The target is a protein of the DUF1016 family, from Bacteroidota.

Target sequence: MNESIITDIQSIINSAKNNAIRAVDHERVLMYWQIGKRILEEEQGGKDRAVYGDRLISYLSEQLLPKFGSAYSARNLSHFRQFYRTFPIVYALRTQLTWTHYRSLLSIDVQEKRDFYIAETVKNNWAARQMDRQISSQLYERLLLSADKESVLSVARNEKQPENAKEIIKDPMVLEFLGLKPEAAYYEKDLENALITHLQDFMLELGNGFSFVAIFPTQR

Its binding site is mostly helical, with a hydrophobic patch beside a polar stretch rich in arginine. The binder is a 66-residue minibinder made of two helices joined by a loop.

Starting sequence: SRREELEKELRAVRFMRIGIAYDLQLVRDEAAAEAEEEKSDDEKELEQILRELEERERELEAELAQ

Structure prediction before any mutation:
Amino acid sequence: MNESIITDIQSIINSAKNNAIRAVDHERVLMYWQIGKRILEEEQGGKDRAVYGDRLISYLSEQLLPKFGSAYSARNLSHFRQFYRTFPIVYALRTQLTWTHYRSLLSIDVQEKRDFYIAETVKNNWAARQMDRQISSQLYERLLLSADKESVLSVARNEKQPENAKEIIKDPMVLEFLGLKPEAAYYEKDLENALITHLQDFMLELGNGFSFVAIFPTQR
Amino acid sequence: SRREELEKELRAVRFMRIGIAYDLQLVRDEAAAEAEEEKSDDEKELEQILRELEERERELEAELAQ
């Protein structure tokens, strides 16, 4: 029996599982974006925007944190507000980036610089800390000043990637949430459709005022 | 119904736990690859959020088992 077809099918299954988990995390990122949008809209309706904004964030944290946990600290709510301010076009957000990536990008005040790091991160599949190291080592600035841009990029792109992301894929709850059985055969398109359906239903139920139905326009 | 509300909340908590766990695993994998001795602020925060979601999940499961 040809083992290469088995290896190919296993690779397809694992790729689909990774994409599904990434999509779940992306919905969390989109939720933070929506929260940030709603906060900024409330601020713009206030009379004294700077003072009102700080009081609004503190008030919201006092109301949300006891019920929903430390993800809704005043610090995090402020980051969600800045997230929307920095990335106001929701369809420009990348599924390859986690919230940890986006939080690091918030410290960058030039759009062209942010776009550069996002593109390099997607191209090289950088984790958030690897992206942070490139930001801290001023890769963008070094490229602007370099006579040999290819050499600078080659060094940055050849850093080792971490391993072991596969452990979360094997979590039985991840497989059950995605409608998958550990031993069942899966097809990539069927998996994508199942994920979209489950996430849309989840976001509808989760959204007691934070609906994400428009993000997944699966119409029925 | 109260049971339907609990089931909806449980699904939402599980959904968020999966996303948090994914983000945290990527942060941990990179820290291990770099042999970093100290946990980053990101790692600590994600761990705290994960613990809270896991606790809430257990509470909801126990309530639904009654």
């Amino acid at each position: 029996m040809n083992e290469s077809i088995i290896t190919d099918i296993q690779s397809i299954i694992n790729s689909a599982k990774n994409n599904a988990i990434r999509a779940v995390d992306h919905e969390r990122v989109l939720m933070y974006w929506q929260i940030g949008k709603r906060i900024l809209e409330e601020e713009q309706g206030g009379k004294d925007r700077a003072v009102y904004g700080d009081r609004l964030i503190s008030y919201l944290s006092e109301q949300l944190l006891p019920k929903f946990g430390s993800a809704y600290s005043a610090r995090n709510l402020s980051h969600f507000r800045q997230f929307y301010r920095t990335f106001p076009i929701v369809y420009a957000l990348r599924t390859q980036l986690t919230w940890t990536h986006y939080r690091s990008l918030l410290s960058i005040d030039v759009q062209e610089k942010r776009d550069f790091y996002i593109a390099e991160t997607v191209k090289n599949n950088w984790a958030a800390r690897q992206m942070d190291r490139q930001i801290s080592s001023q890769l963008y600035e070094r490229l602007l000043l370099s006579a040999d841009k290819e050499s600078v990029l080659s060094v940055a792109r050849n850093e080792k990637q971490p391993e072991n992301a596969k452990e979360i894929i094997k979590d039985p709850m991840v497989l059950e949430f995605l409608g998958l059985k550990p031993e069942a055969a899966y097809y990539e398109k069927d998996l994508e459709n199942a994920l979209i359906t489950h996430l849309q239903d989840f976001m509808l139920e989760l959204g007691n005022g934070f609906s994400f139905v428009a993000i997944f326009p699966t119409q029925r | 119904s109260r049971r339907e509300e609990l089931e909806k909340e449980l699904r939402a908590v599980r959904f968020m736990r999966i996303g948090i766990a994914y983000d945290l695993q990527l942060v941990r994998d990179e820290a291990a690859a770099e042999a970093e001795e100290e946990k980053s602020d990101d790692e600590k925060e994600l761990e705290q959020i994960l613990r809270e979601l896991e606790e809430r999940e257990r509470e909801l499961e126990a309530e639904l088992a009654q």

All structures and binding effects here are computed rather than measured, so they may be mistaken.

## Design 1: Leu26 and Glu30

The binder's first helix gets glutamate in place of Leu26 and asparagine in place of Glu30. Leu26 only grazes the target's Thr98, while Glu30 forms a salt bridge with the target's Arg133 and hydrogen bonds to its backbone at Arg129 and Gln130.

This design is predicted to bind far worse than the start, with no reliable placement on the target. Losing the salt bridge may matter, but either mutation could be responsible.

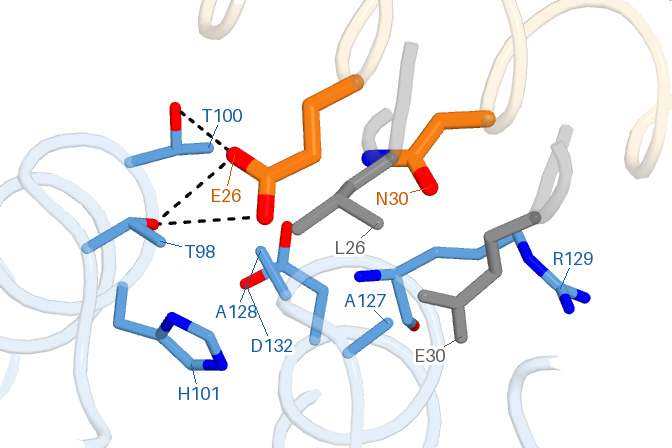
Glu26 and Asn30 near the target's Thr98, Ala127 and Arg129, with old side chains gray, new ones orange and target residues blue. Throughout, dashed lines are the polar contacts of just the one model drawn; the text counts only contacts that most of the models share.

## Design 2: Ile49

On the second helix, leucine goes in place of Ile49, which rests against the target's Ala71.

Predicted binding is far worse. Leu49 touches the target's Ser70 as well as Ala71, but the binder shifts position. Leucine branches farther from the backbone than isoleucine, and that shape may fit this target loop poorly.

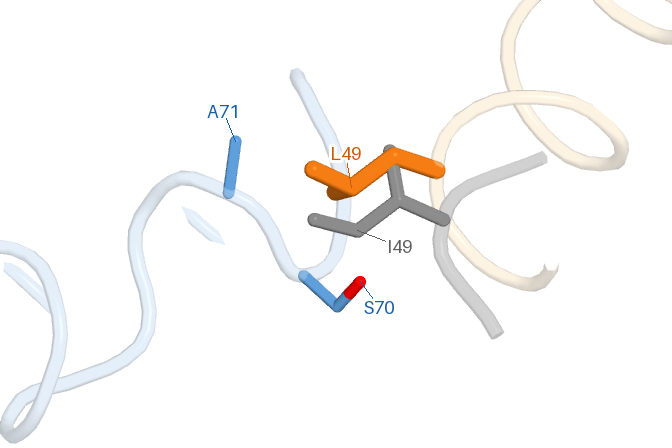
Leucine in place of Ile49, beside the target's Ser70 and Ala71.

## Design 3: Ala12 and Glu30

This design has leucine in place of Ala12, which brushes the target's Phe202 and Leu206, and lysine in place of Glu30, the partner of the target's Arg133.

It is predicted to bind far worse, and no dependable complex emerges. Lysine probably meets repulsion from the target's arginines, though crowding by the larger leucine could also contribute.

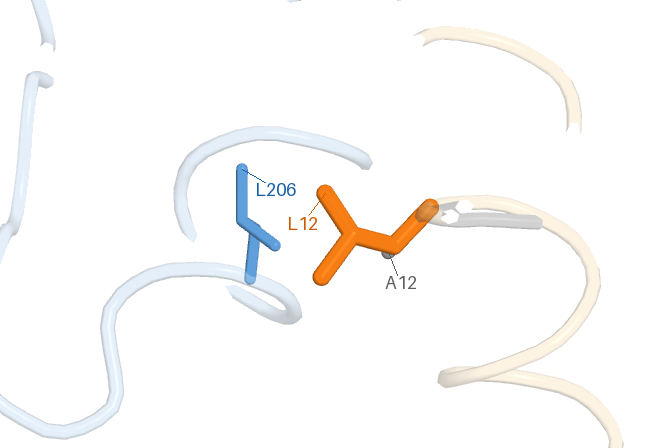
Leucine in place of Ala12, overlaid on the earlier pose near the target's Leu206.

## Design 4: Tyr22

Here the mutation is tryptophan in place of Tyr22, a first-helix residue lying against the target's Ile21, Arg22, Asp25, Thr98 and Ile168.

The design is predicted to bind worse. Tryptophan keeps the same neighbors, and the binder's Glu34 gains a salt bridge to the target's Arg129, so the contacts do not explain the loss.

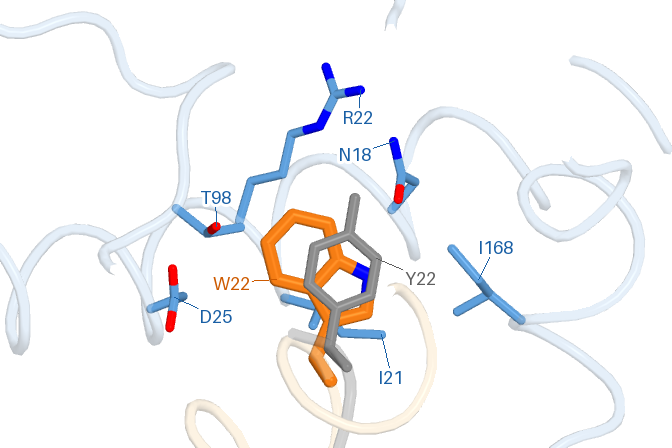
Tryptophan in place of Tyr22, among the target's Ile21, Arg22, Asp25, Thr98 and Ile168.

## Design 5: Glu34

Near the end of the first helix, methionine goes in place of Glu34, which forms a salt bridge with the target's Arg133.

This version is predicted to bind better and becomes the current lead. Met34 lies against Arg133, while the binder's Ile18 loses touch with the target's Val174. The binder's Glu30 already pairs with Arg133, so covering that arginine with a flexible, nonpolar side chain may be worth more than a second charge.

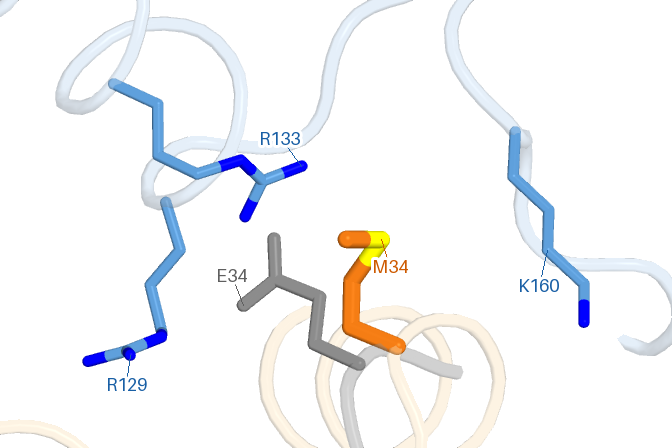
Methionine in place of Glu34, near the target's Arg129, Arg133 and Lys160.

## Design 6: Asp23 and Glu30

With Met34 carried forward, glutamate goes in place of Asp23 and aspartate in place of Glu30. Asp23 pairs with the target's Arg28 and hydrogen bonds to its Thr98 and Thr100. Glu30 now touches the target's Ala127 as well as Arg133.

Predicted binding is about the same, and the current lead stays. Glu23 keeps the old partners, and Asp30 forms salt bridges with the target's Arg129 and Arg133, though some packing is lost elsewhere. Charge seems to matter more than length at these positions.

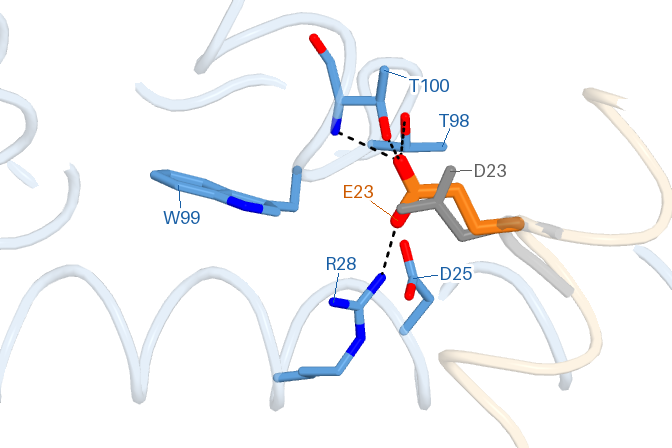
Glutamate in place of Asp23, near the target's Arg28, Thr98 and Thr100.

## Design 7: Arg14 and Met16

The first helix takes glutamate in place of Arg14, which leans on the target's Phe177, and proline in place of Met16, which contacts the target's Arg28 and Met31.

The pair is predicted to bind far worse, leaving the binder's position uncertain. Proline lacks the backbone hydrogen that a helix needs for bonding, which makes it a suspect, but the charge reversal may also hurt.

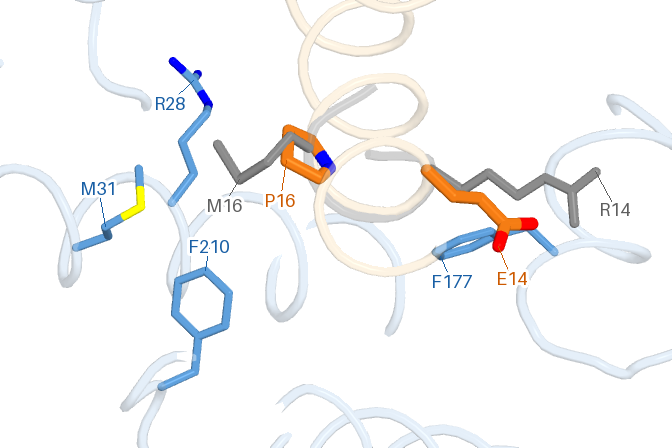
Glu14 and Pro16 overlaid on the earlier pose, with the target's Arg28, Met31 and Phe177.

## Design 8: Phe15 and Ser40

Tryptophan goes in place of Phe15, which nestles among the target's Val24, Glu27, Phe177, Leu206 and Phe210. The binder's loop gets tyrosine in place of Ser40, a neighbor of the target's Arg129.

Binding is predicted to be far worse. The binder moves, and Trp15 reaches only the target's Met173 and Phe177, while Tyr40 keeps Arg129 and hydrogen bonds to the target's Asp132. Tryptophan may be too bulky for the hydrophobic patch, although its effect is not isolated.

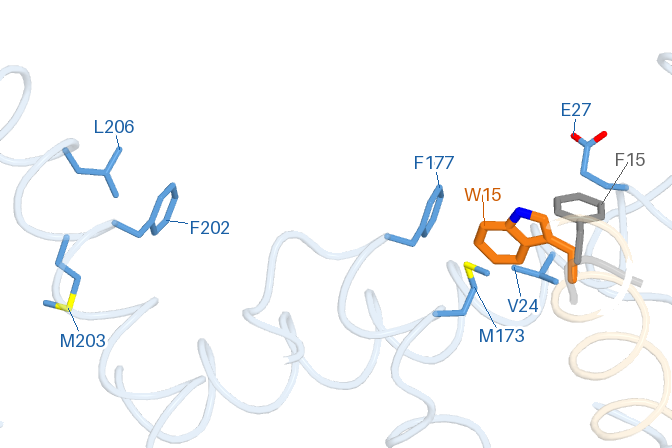
Tryptophan in place of Phe15, with the target's Val24, Met173, Phe177 and Leu206.

## Design 9: Glu30 and Asp42

This design puts tyrosine in place of Glu30 and alanine in place of Asp42. Glu30 pairs with the target's Arg133, while Asp42, on the second helix, pairs with the target's Arg103 and touches its Thr100.

The result is predicted to bind far worse and has no trustworthy bound arrangement. Removing acids that face arginines from both helices is a plausible cause.

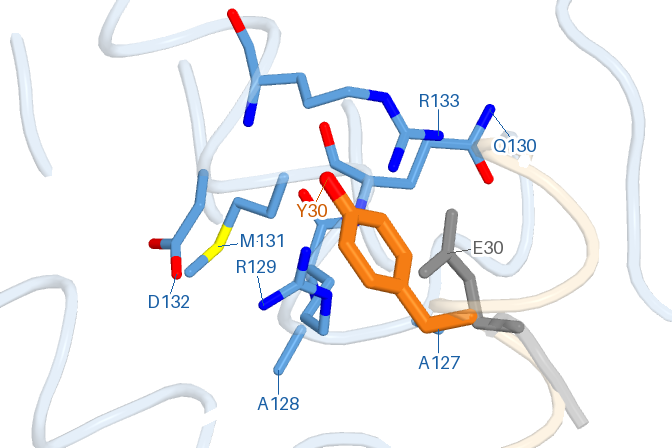
Tyrosine in place of Glu30, overlaid on the earlier pose near the target's Ala127, Arg129 and Arg133.

## Design 10: Tyr22 alongside Met34

Tryptophan in place of Tyr22 returns, now in the current lead, where tyrosine still contacts the target's Ile21, Arg22, Asp25, Thr98 and Ile168.

Again the design is predicted to bind worse. Of those neighbors, tryptophan retains only Ile21 and Asp25. Together with design 4, this suggests that the larger ring suits the spot less well.

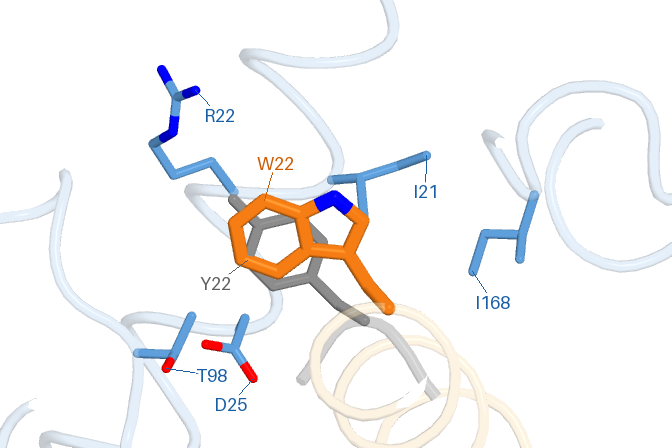
Tryptophan in place of Tyr22, with the target's Ile21, Asp25, Thr98 and Ile168.

## Design 11: Glu30

The sole mutation is leucine in place of Glu30, which touches the target's Ala127 and pairs with its Arg133.

This design is predicted to bind far worse and cannot be placed with confidence. Leucine cannot form the salt bridge. Every design lacking an acid here has fared badly while aspartate is tolerated, so the negative charge is probably what counts.

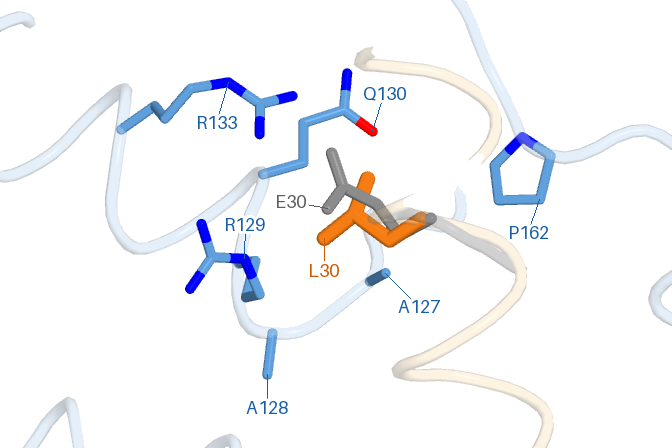
Leucine in place of Glu30, overlaid on the earlier pose beside the target's Arg129, Gln130 and Arg133.

## Design 12: Arg14

Lysine goes in place of Arg14, which rests on the target's Phe177.

Predicted binding is essentially unchanged, so the current lead keeps arginine. Lys14 makes no lasting contact with the target, suggesting that this position's contact with Phe177 contributes little.

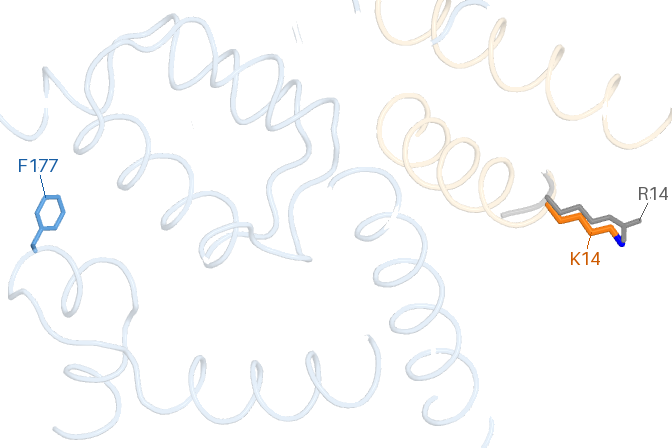
Lysine in place of Arg14, near the target's Phe177.

## Design 13: Asp23 and Leu26

Glutamate goes in place of both Asp23 and Leu26. Asp23 bonds with the target's Arg28, Thr98 and Thr100, while Leu26 skims the target's Thr98 and Ala127.

The combination is predicted to bind worse. Glu23 keeps its salt bridge but loses the hydrogen bond to Thr98, Glu26 settles against Ala127, and the binder's Asp42 loses contact with Thr100. Since Glu23 is tolerated in design 6, the likelier cost is an unpaired charge at position 26.

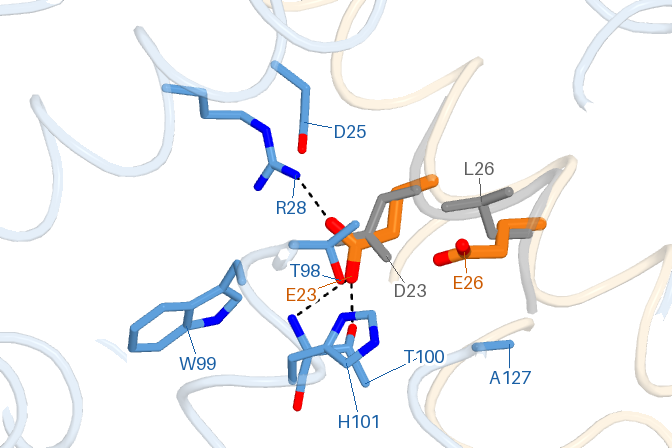
Glutamate in place of Asp23 and Leu26, near the target's Arg28, Thr98, Thr100 and Ala127.

## Design 14: Met16

Next comes glutamine in place of Met16, which lies against the target's Arg28 and Met31.

The design is predicted to bind far worse, with no convincing position on the target. Glutamine is similar in size to methionine but polar, so this spot appears to need hydrophobic contact.

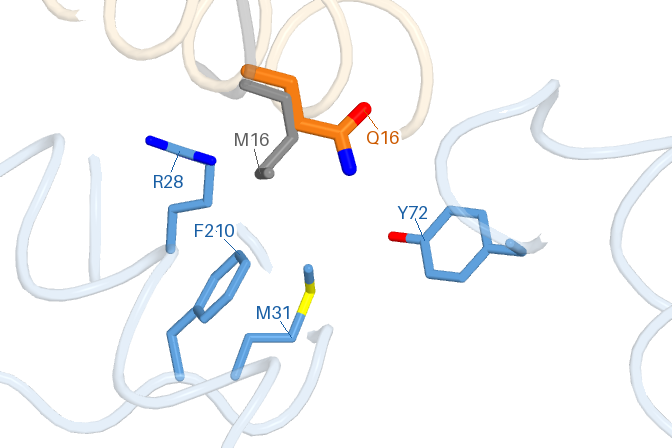
Glutamine in place of Met16, overlaid on the earlier pose by the target's Arg28 and Met31.

## Design 15: Met16 and Tyr22

This design has isoleucine in place of Met16, the neighbor of the target's Arg28 and Met31, and phenylalanine in place of Tyr22, whose target contacts include Ile21, Thr98 and Ile168.

Predicted binding comes out far worse. Ile16 keeps Met31 but loses Arg28, and Phe22 loses Ile168. Both replacements are shorter, so reach may matter, though their effects cannot be separated.

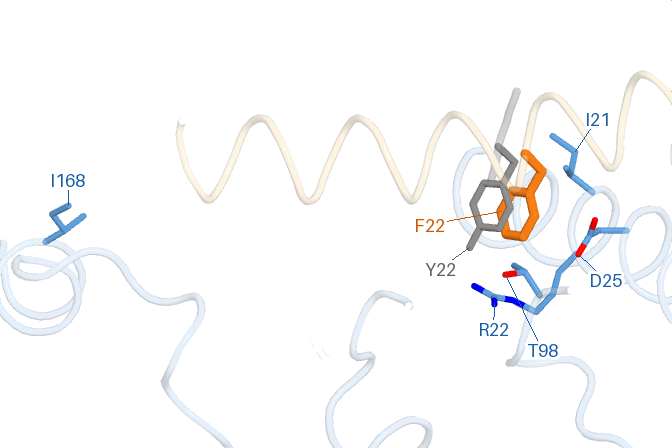
Phenylalanine in place of Tyr22, among the target's Ile21, Asp25, Thr98 and Ile168.

## Design 16: Gly19 and Ala33

The first helix receives serine in place of Gly19 and leucine in place of Ala33. Gly19 scarcely reaches the target's Val24, Asp25 and Arg28, and Ala33 sits lightly by the target's Lys160 and Pro162.

This design is predicted to bind better and becomes the current lead. Ser19 hydrogen bonds to Asp25 and Arg28, and Leu33 lies along the target's Lys160, Gln161 and Pro162. The binder's Val27 gains contact with the target's Arg129, while its Tyr22 and Glu30 lose the target's Arg22 and Ala127, respectively. Both mutations plausibly fill unused space, but neither can be credited alone.

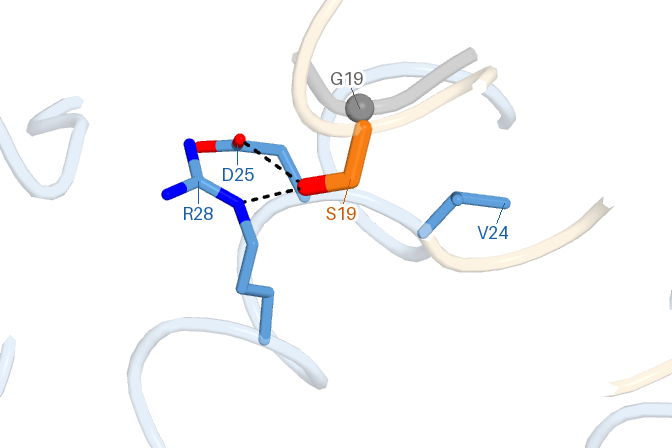
Serine in place of Gly19, beside the target's Val24, Asp25 and Arg28.

## Design 17: Asp23

With Ser19, Leu33 and Met34 carried forward, glutamate goes in place of Asp23, the partner of the target's Arg28, Thr98 and Thr100.

The design is predicted to bind about as well as the current lead, which is kept. Glu23 makes the same bonds, so either acid appears to serve. Elsewhere, the binder's Glu30 regains the target's Ala127, and its Val27 loses the target's Arg129.

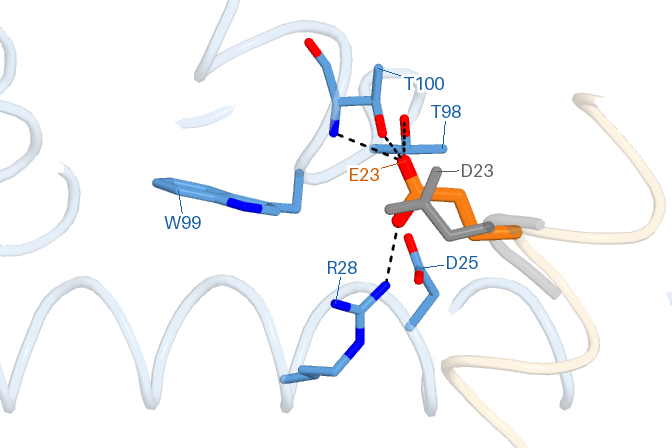
Glutamate in place of Asp23, with the target's Asp25, Arg28, Thr98 and Thr100.

## What this target wants

The best overall is design 16, with serine in place of Gly19, leucine in place of Ala33 and methionine in place of Glu34. It is predicted to bind far better than the start, and its interface is modelled with confidence.

Final sequence: SRREELEKELRAVRFMRISIAYDLQLVRDEAALMAEEEKSDDEKELEQILRELEERERELEAELAQ

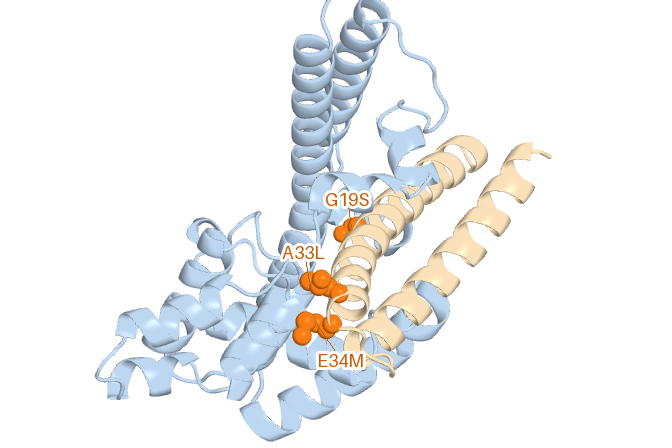
The whole final complex, with the target pale blue, the binder pale orange and side chains that differ from the start as orange spheres.

The predictions favor a binder whose first helix carries most of the interface, with Phe15 and Ile18 on the hydrophobic patch, a long nonpolar methionine at 16 and tyrosine at 22. They favor an acid at 30 facing the target's Arg133, and accept either acid at 23 facing the target's Arg28. A small hydrogen-bonding serine at 19 together with leucine at 33 is preferred, as is methionine at 34. On the second helix, Asp42 and Glu45 meet the target's Arg103 and Arg75, and isoleucine is favored over leucine at 49.

The changes to avoid, by these predictions, are removing the acid at 30, putting polar glutamine at 16 and enlarging the ring at 22. Proline or isoleucine at 16, tryptophan at 15 and glutamate at 26 also look unfavorable, though that evidence comes only from paired mutations.